Side chains at the interface of a DsrE minibinder

The target is the archaeal sulfur reduction protein DsrE, and its binder is a helical miniprotein of 74 residues.

Target sequence: MSSKGVLYIVVSGLNDYKKAREALRIAEYQAGDGKNLAVMLQGDGINWIKESKEKRVKEIQTSIGVIHELGCPIFLCGASLNEEGLSPTMGDYKFNISSAPRRISQVVEKGWQLAVF

Starting binder: SAQAARNQGQPSPLGQRAQAAFVELLRKKGVKGSPEELNEIVRDLILEFLRQAVEAGVKSSKVDAALKEFIARQ

In silico complex, binder last:
């Protein structure tokens, strides 16, 4: 992760669905446009990886999967995973565990922009 | 050369490589348009393809293999 990009930080969970939906809609579009980006899930946003039959959760998970398939990293905040007792998996996907403060510092030092939702 | 090395970027993500390959396919099929217009068409095609594959539960390794094979054939 060496070229400049945007780190999309999703703190919003299901109780703020529209905010998370917009974050992932924008990130997915940019990833499809070939832009350099990453997505971090933290706080309530960590819960998007949980198995669910709810359509809104499936829509979010589809966007995360598409961004991943386009080669953009998906980071999961380790502290948030621990607080929720979650494994770093979404269905058959396994994502990267990351320290949110350290990851943010690293990308800022490399000139990345942050987009918090 | 030293200048060429300085102008070389990193290898593009799979998505960037797929986009370039799809644009080349459209040009070979005679589709006309500005670079911006062709990129928009390709972005929409790639996103729809991937959304369908992810929704259907297609294994990531199979998606990657299909994209890499398509890229290599262009």
């Amino acid at each position: 992760m060496s070229s400049k990009g945007v780190l999309y930080i999703v703190v919003s969970g299901l109780n703020d669905y529209k905010k998370a939906r917009e974050a992932l809609r924008i990130a997915e579009y940019q990833a499809g446009d070939g832009k350099n980006l990453a997505v971090m899930l933290q706080g309530d946003g960590i819960n998007w990886i949980k198995e669910s039959k709810e359509k809104r959760v499936k829509e979010i998970q589809t966007s995360i999967g598409v961004i991943h398939e386009l080669g953009c990293p998906i980071f999961l905040c380790g502290a948030s995973l621990n607080e929720e007792g979650l494994s770093p998996t979404m269905g058959d996907y396994k994502f990267n565990i990351s320290s949110a403060p350290r990851r943010i510092s690293q990308v800022v030092e490399k000139g990345w922009q942050l987009a918090v939702f | 050369s030293a200048q060429a090395a300085r102008n070389q970027g990193q290898p593009s993500p799979l998505g960037q490589r797929a986009q370039a390959a799809f644009v080349e396919l459209l040009r070979k099929k005679g589709v006309k348009g500005s670079p911006e217009e062709l990129n928009e068409i390709v972005r929409d095609l790639i996103l729809e393809f991937l959304r369908q594959a992810v929704e259907a539960g297609v294994k990531s390794s199979k998606v990657d293999a299909a994209l890499k094979e398509f890229i290599a054939r262009q």

The site on DsrE is mostly helical. One side runs from Glu28 and Tyr29 through Gly32 and Asp33 to a loop at Gly34. The other offers Thr62, Gly65, Val66, Glu69 and Leu70. All structures and binding outcomes here come from computation, not experiment. Each round tests a mutation on the running best, beginning with the starting binder.

Round 1. Problem: What does Q19R do in binder helix 2? Solution: Computed binding goes up sharply, and the mutation is kept. Gln19 only grazes target Gly32, Asp33 and Gly34, whereas Arg19 hydrogen bonds to the Gly32 backbone. Its reach and positive charge may suit this acidic edge, although binder Gly15 and Gln16 lose their hydrogen bonds to the target.

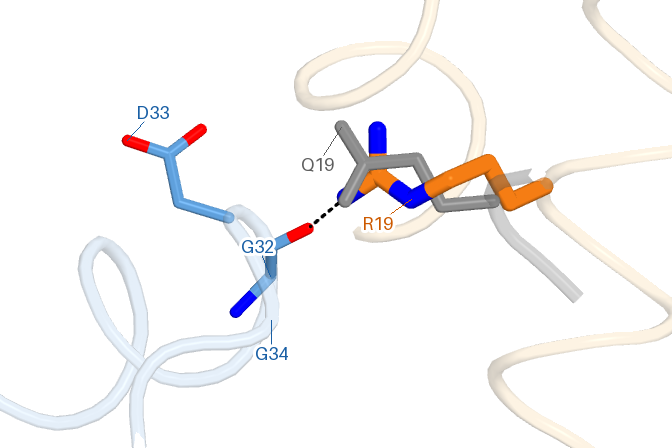
Q19R beside target Gly32, Asp33 and Gly34, with the old side chain gray, the new one orange and target residues blue. Here and below, any dashes link polar atoms that lie close in one sampled model; the description keeps to bonds found in a majority of the models.

Round 2. Problem: How does R43I fare in binder helix 3? Solution: It is inferior by the score and is dropped. Both side chains lie against target Tyr29, Gly32 and Asp33, but isoleucine cannot make arginine's hydrogen bond to Tyr29 or salt bridge to Asp33. Binder Arg19 also loses its hydrogen bond, so the cost may extend beyond position 43.

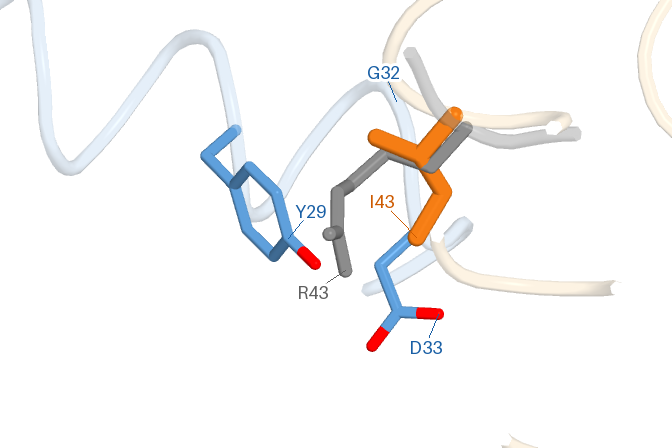
R43I with target Tyr29, Gly32 and Asp33.

Round 3. Problem: Does N7A, in binder helix 1, matter? Solution: Computed binding stays about level. Neither asparagine nor alanine holds a steady contact with the target, and Asn7 stays.

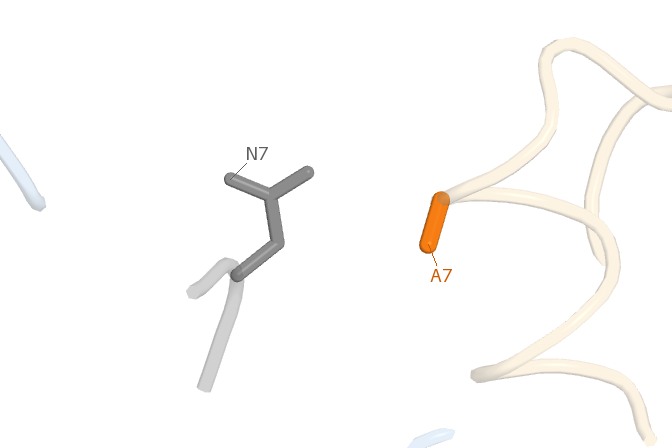
N7A, with the old binder laid onto the new pose and no target residue close enough to draw.

Round 4. Problem: What follows when I41R adds a charge to binder helix 3? Solution: The modelled interaction is much the same, so Ile41 remains. Neither side chain engages the target, and a new contact between binder Leu14 and target Glu69 brings no evident benefit.

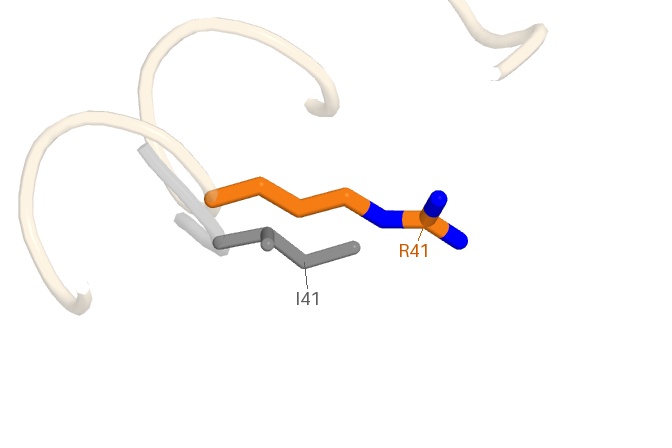
I41R, with no target residue near enough to show.

Round 5. Problem: What comes of Q10R in binder helix 1? Solution: It roughly ties with the running best and is set aside. Arginine, like glutamine, merely brushes target Gly71, while binder Asn7 picks up a contact with target Asn96.

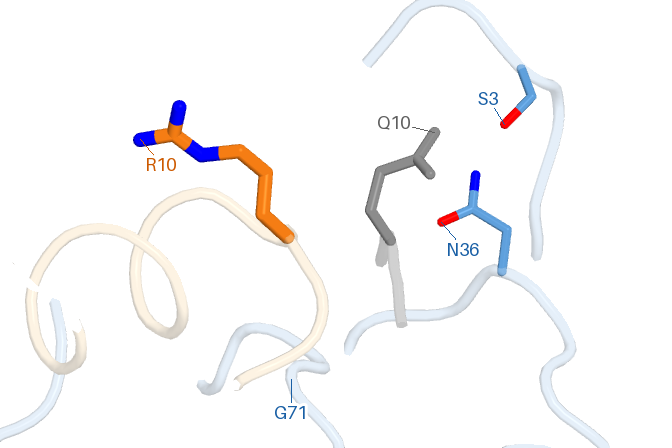
Q10R with target Ser3, Asn36 and Gly71.

Round 6. Problem: What happens with R19I in binder helix 2? Solution: The modelled interaction gets much weaker, and Arg19 stays. Isoleucine loses the hydrogen bond to target Gly32 and finds no lasting partner, probably because it is short and nonpolar. Binder Leu47 also leaves target Glu28, and binder Asp64 comes near the like charge of target Glu69.

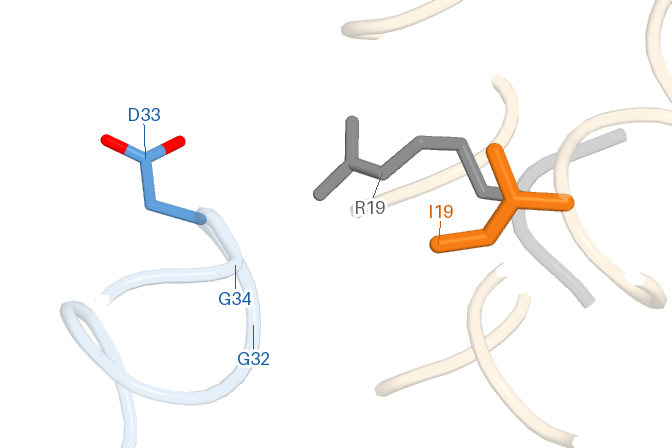
R19I with target Gly32, Asp33 and Gly34.

Round 7. Problem: How does P11R affect the loop after binder helix 1? Solution: Computed binding hardly moves, and Pro11 is retained. The pose shifts, exchanging proline's faint touch on target Leu70 for arginine's equally faint touch on target His68. Binder Leu14 meets target Glu69, again to little effect.

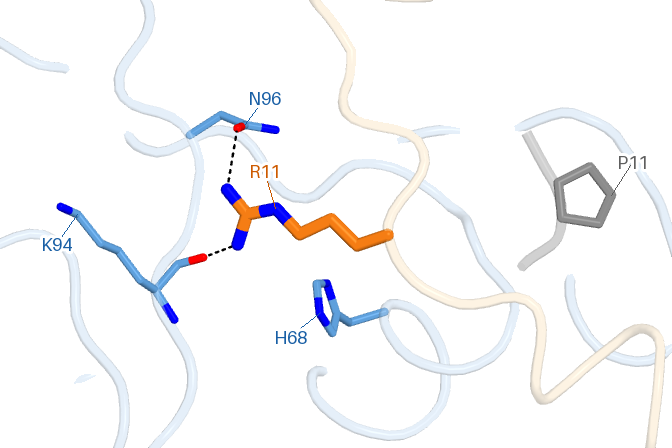
P11R with target His68, Lys94 and Asn96, the old binder laid onto the new pose.

Round 8. Problem: What does the aromatic ring of R6Y do in binder helix 1? Solution: The variant is about equal by the score and is not kept. Arg6 has no steady partner, whereas Tyr6 rests against target Gln106 and Lys110. In the shifted pose, target Glu69 gains binder Ser12 and Leu14 as partners but loses Leu50. Added contacts need not improve a prediction.

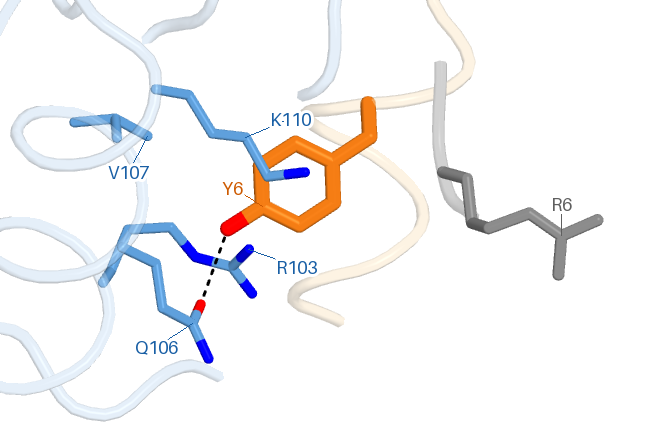
R6Y with target Arg103, Gln106, Val107 and Lys110.

Round 9. Problem: How does V54R compare in binder helix 3? Solution: Computed binding goes down, so Val54 stays. Valine fits against target Thr62, Gly65 and Val66. Arginine keeps Thr62 but turns toward target Tyr93 and Gln61, hydrogen bonding to the latter's backbone. The salt bridge from binder Lys59 to target Asp92 also disappears. This patch seems to prefer a compact hydrophobic group.

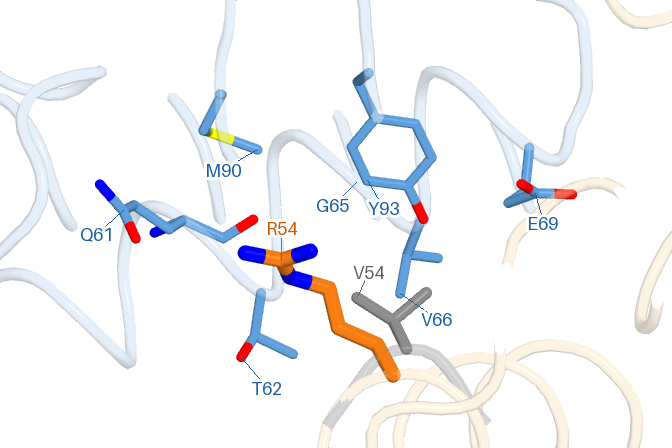
V54R with target Gln61, Thr62, Gly65, Val66 and Tyr93 among the residues drawn.

Round 10. Problem: What does P11L do in the binder loop? Solution: It is superior by the score and becomes the running best. Where proline skims target Leu70, leucine settles against target Gly34 in a shifted pose. Glycine leaves its backbone exposed, plausibly giving leucine a surface to cover. The gain comes even though binder Arg19 loses its hydrogen bond.

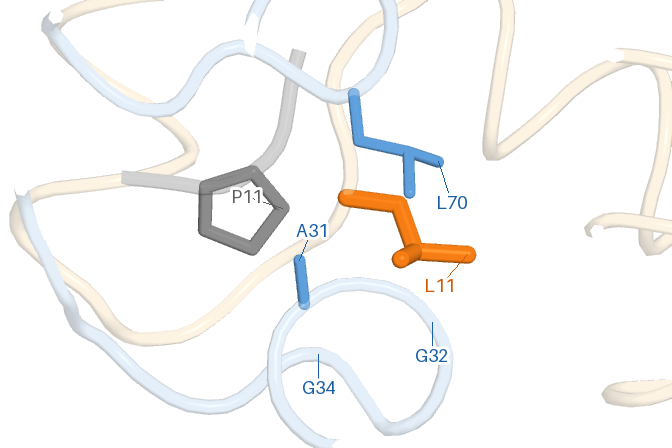
P11L with target Ala31, Gly32, Gly34 and Leu70.

Round 11. Problem: Does swapping isomers with L11I matter in that loop? Solution: The modelled interaction gets weaker, and Leu11 stays. The pose moves and the contact with target Gly34 vanishes, although binder Arg19 regains its hydrogen bond. Isoleucine branches closer to the backbone, which may keep it from reaching the same surface.

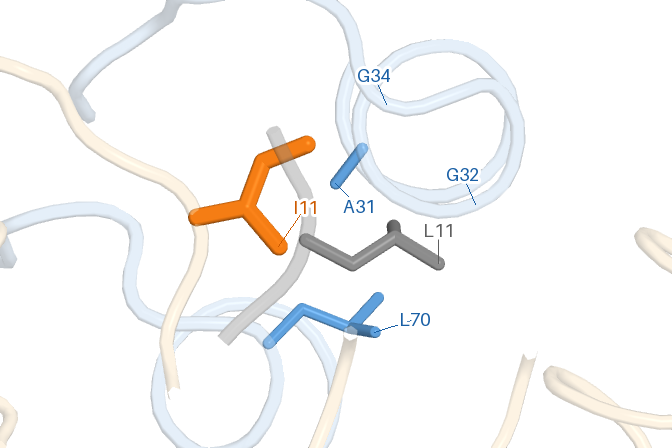
L11I with target Ala31, Gly32, Gly34 and Leu70.

Round 12. Problem: What is the effect of V54I in binder helix 3? Solution: Computed binding is essentially unchanged, so Val54 remains. Isoleucine covers the same target residues, Thr62, Gly65 and Val66, suggesting that the patch accepts an extra carbon without rewarding it.

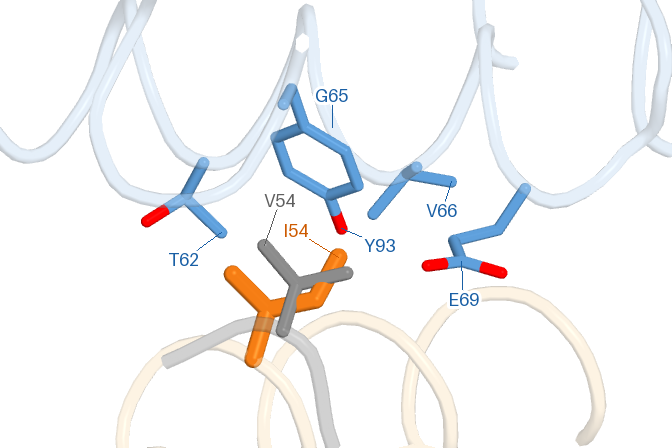
V54I with target Thr62, Gly65, Val66, Glu69 and Tyr93.

Round 13. Problem: How does Q8S fare in binder helix 1? Solution: It is on a par with the running best and is not adopted. Glutamine only just reaches target Ser3, so the shorter serine, which has no stable contact, probably gives up little.

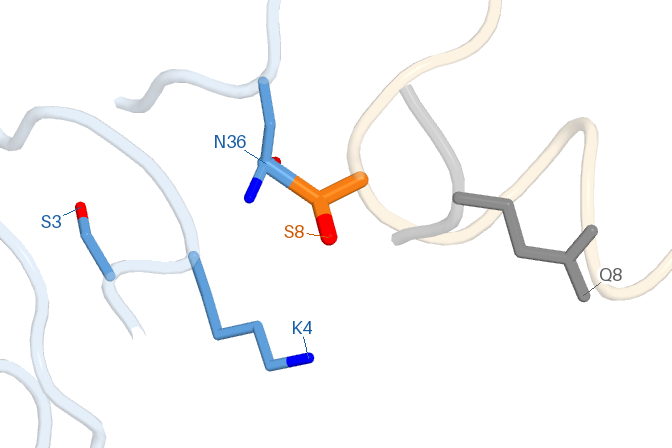
Q8S with target Ser3, Lys4 and Asn36.

Round 14. Problem: What does N7A do in binder helix 1 now that Leu11 is present? Solution: The modelled interaction holds about steady, and Asn7 stays. Alanine loses asparagine's contact with target Met1 but keeps the hydrogen bond to target Ser3, which comes from the binder's backbone.

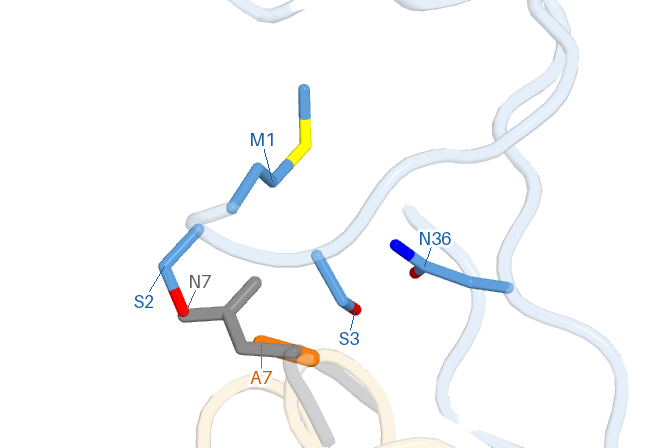
N7A with target Met1, Ser2, Ser3 and Asn36.

Round 15. Problem: What follows from L47M in binder helix 3? Solution: Computed binding goes down steeply, and Leu47 is retained. Leucine sits against target Gly32, while methionine also reaches target Glu28, Val66 and Leu70. The pose shifts, binder Leu11 moves from target Gly34 to Leu70, and binder Ser12 switches its backbone hydrogen bond from target Leu70 to Glu69. The longer side chain may disturb the fit of the whole interface.

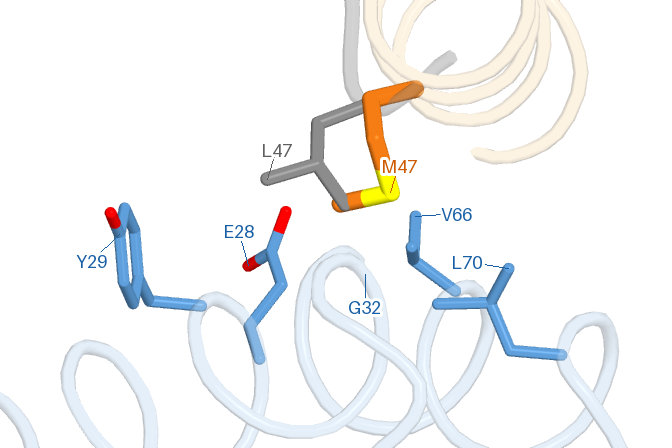
L47M with target Glu28, Tyr29, Gly32, Val66 and Leu70.

Round 16. Problem: How does the polar mutation L11Q compare in the binder loop? Solution: The two designs are about even by the score, so Leu11 remains. Glutamine also lies against target Gly34, and binder Arg19 recovers its hydrogen bond. Shape appears to count for more than hydrophobicity here.

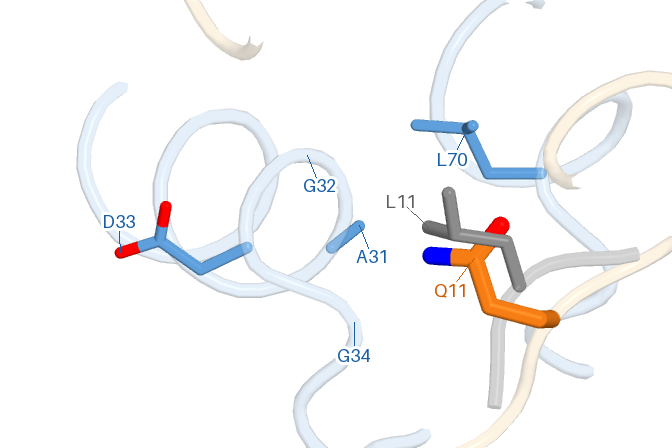
L11Q with target Ala31, Gly32, Asp33, Gly34 and Leu70.

Round 17. Problem: What does V63L do in binder helix 4? Solution: The modelled interaction gets stronger, and the mutation is carried forward. Valine has no steady contact, whereas leucine reaches target Glu69, perhaps covering the carbon portion of its side chain. Binder Ser60 gains a hydrogen bond to the same glutamate, and binder Arg51 trades packing against target Val66 for Glu28.

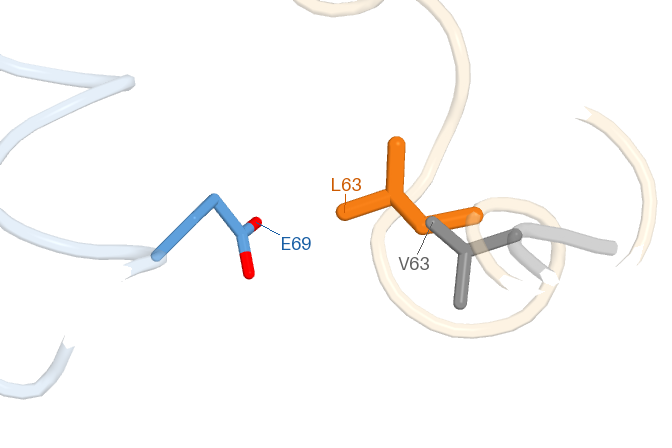
V63L with target Glu69.

Round 18. Problem: What comes of R43V in binder helix 3? Solution: Computed binding stays about the same, and Arg43 is kept. Valine still touches target Tyr29, Gly32 and Asp33, but without arginine's hydrogen bond and salt bridge. A new hydrogen bond from binder Asn39 to target Asp33 may compensate. The background has also changed since round 2, so valine and isoleucine cannot be compared directly.

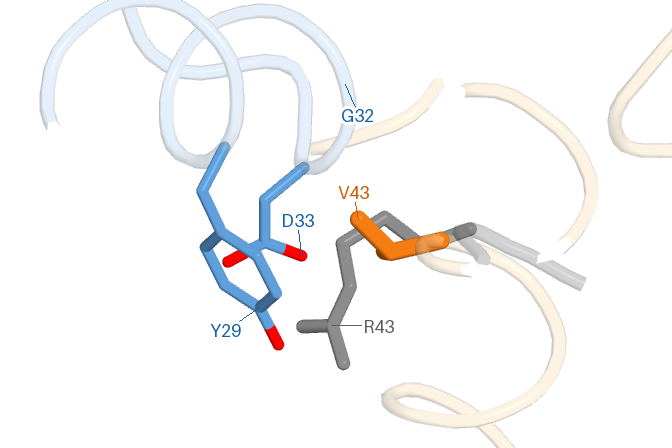
R43V with target Tyr29, Gly32 and Asp33.

Round 19. Problem: How does N7T fare in binder helix 1? Solution: The modelled interaction barely changes, and Asn7 stays. Asparagine now only grazes target Gly34, and threonine makes no lasting contact.

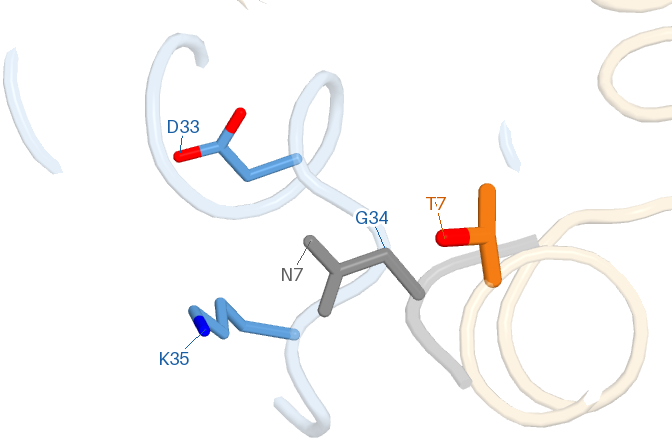
N7T with target Asp33, Gly34 and Lys35.

The best design overall carries Q19R, P11L and V63L, and it is far superior to the start by the score.

Final binder: SAQAARNQGQLSPLGQRARAAFVELLRKKGVKGSPEELNEIVRDLILEFLRQAVEAGVKSSKLDAALKEFIARQ

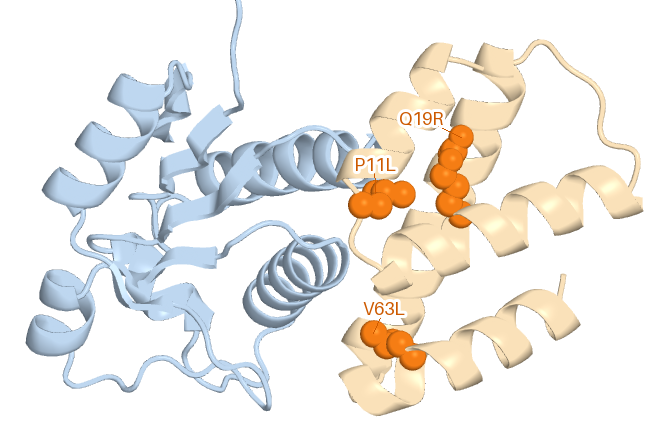
The final complex, with the target pale blue, the binder pale orange and the side chains that differ from the start as orange spheres.

The predictions favor a hydrophobic face on binder helix 3, with Leu47 against target Gly32, Leu50 against target Val66 and Leu70, and valine or isoleucine at position 54 over target Gly65. Beside it, binder Arg43 and Arg51 pair with target Asp33 and Glu28, respectively, although valine is tolerated at 43 in the final background. Leu50 and Arg51 are never mutated, so their roles rest on contacts alone.

Around this face, the predictions favor leucine or glutamine at binder position 11 to cover target Gly34, and leucine at 63 to join binder Ser60 at target Glu69. They also favor arginine at binder position 19, though it has no steady contact in the final model, so contacts do not fully explain its value. The mutations tried in helix 1 and at position 41 make little difference. The choices to avoid, as modelled, are isoleucine at 11, 19 or 43, methionine at 47 and arginine at 54.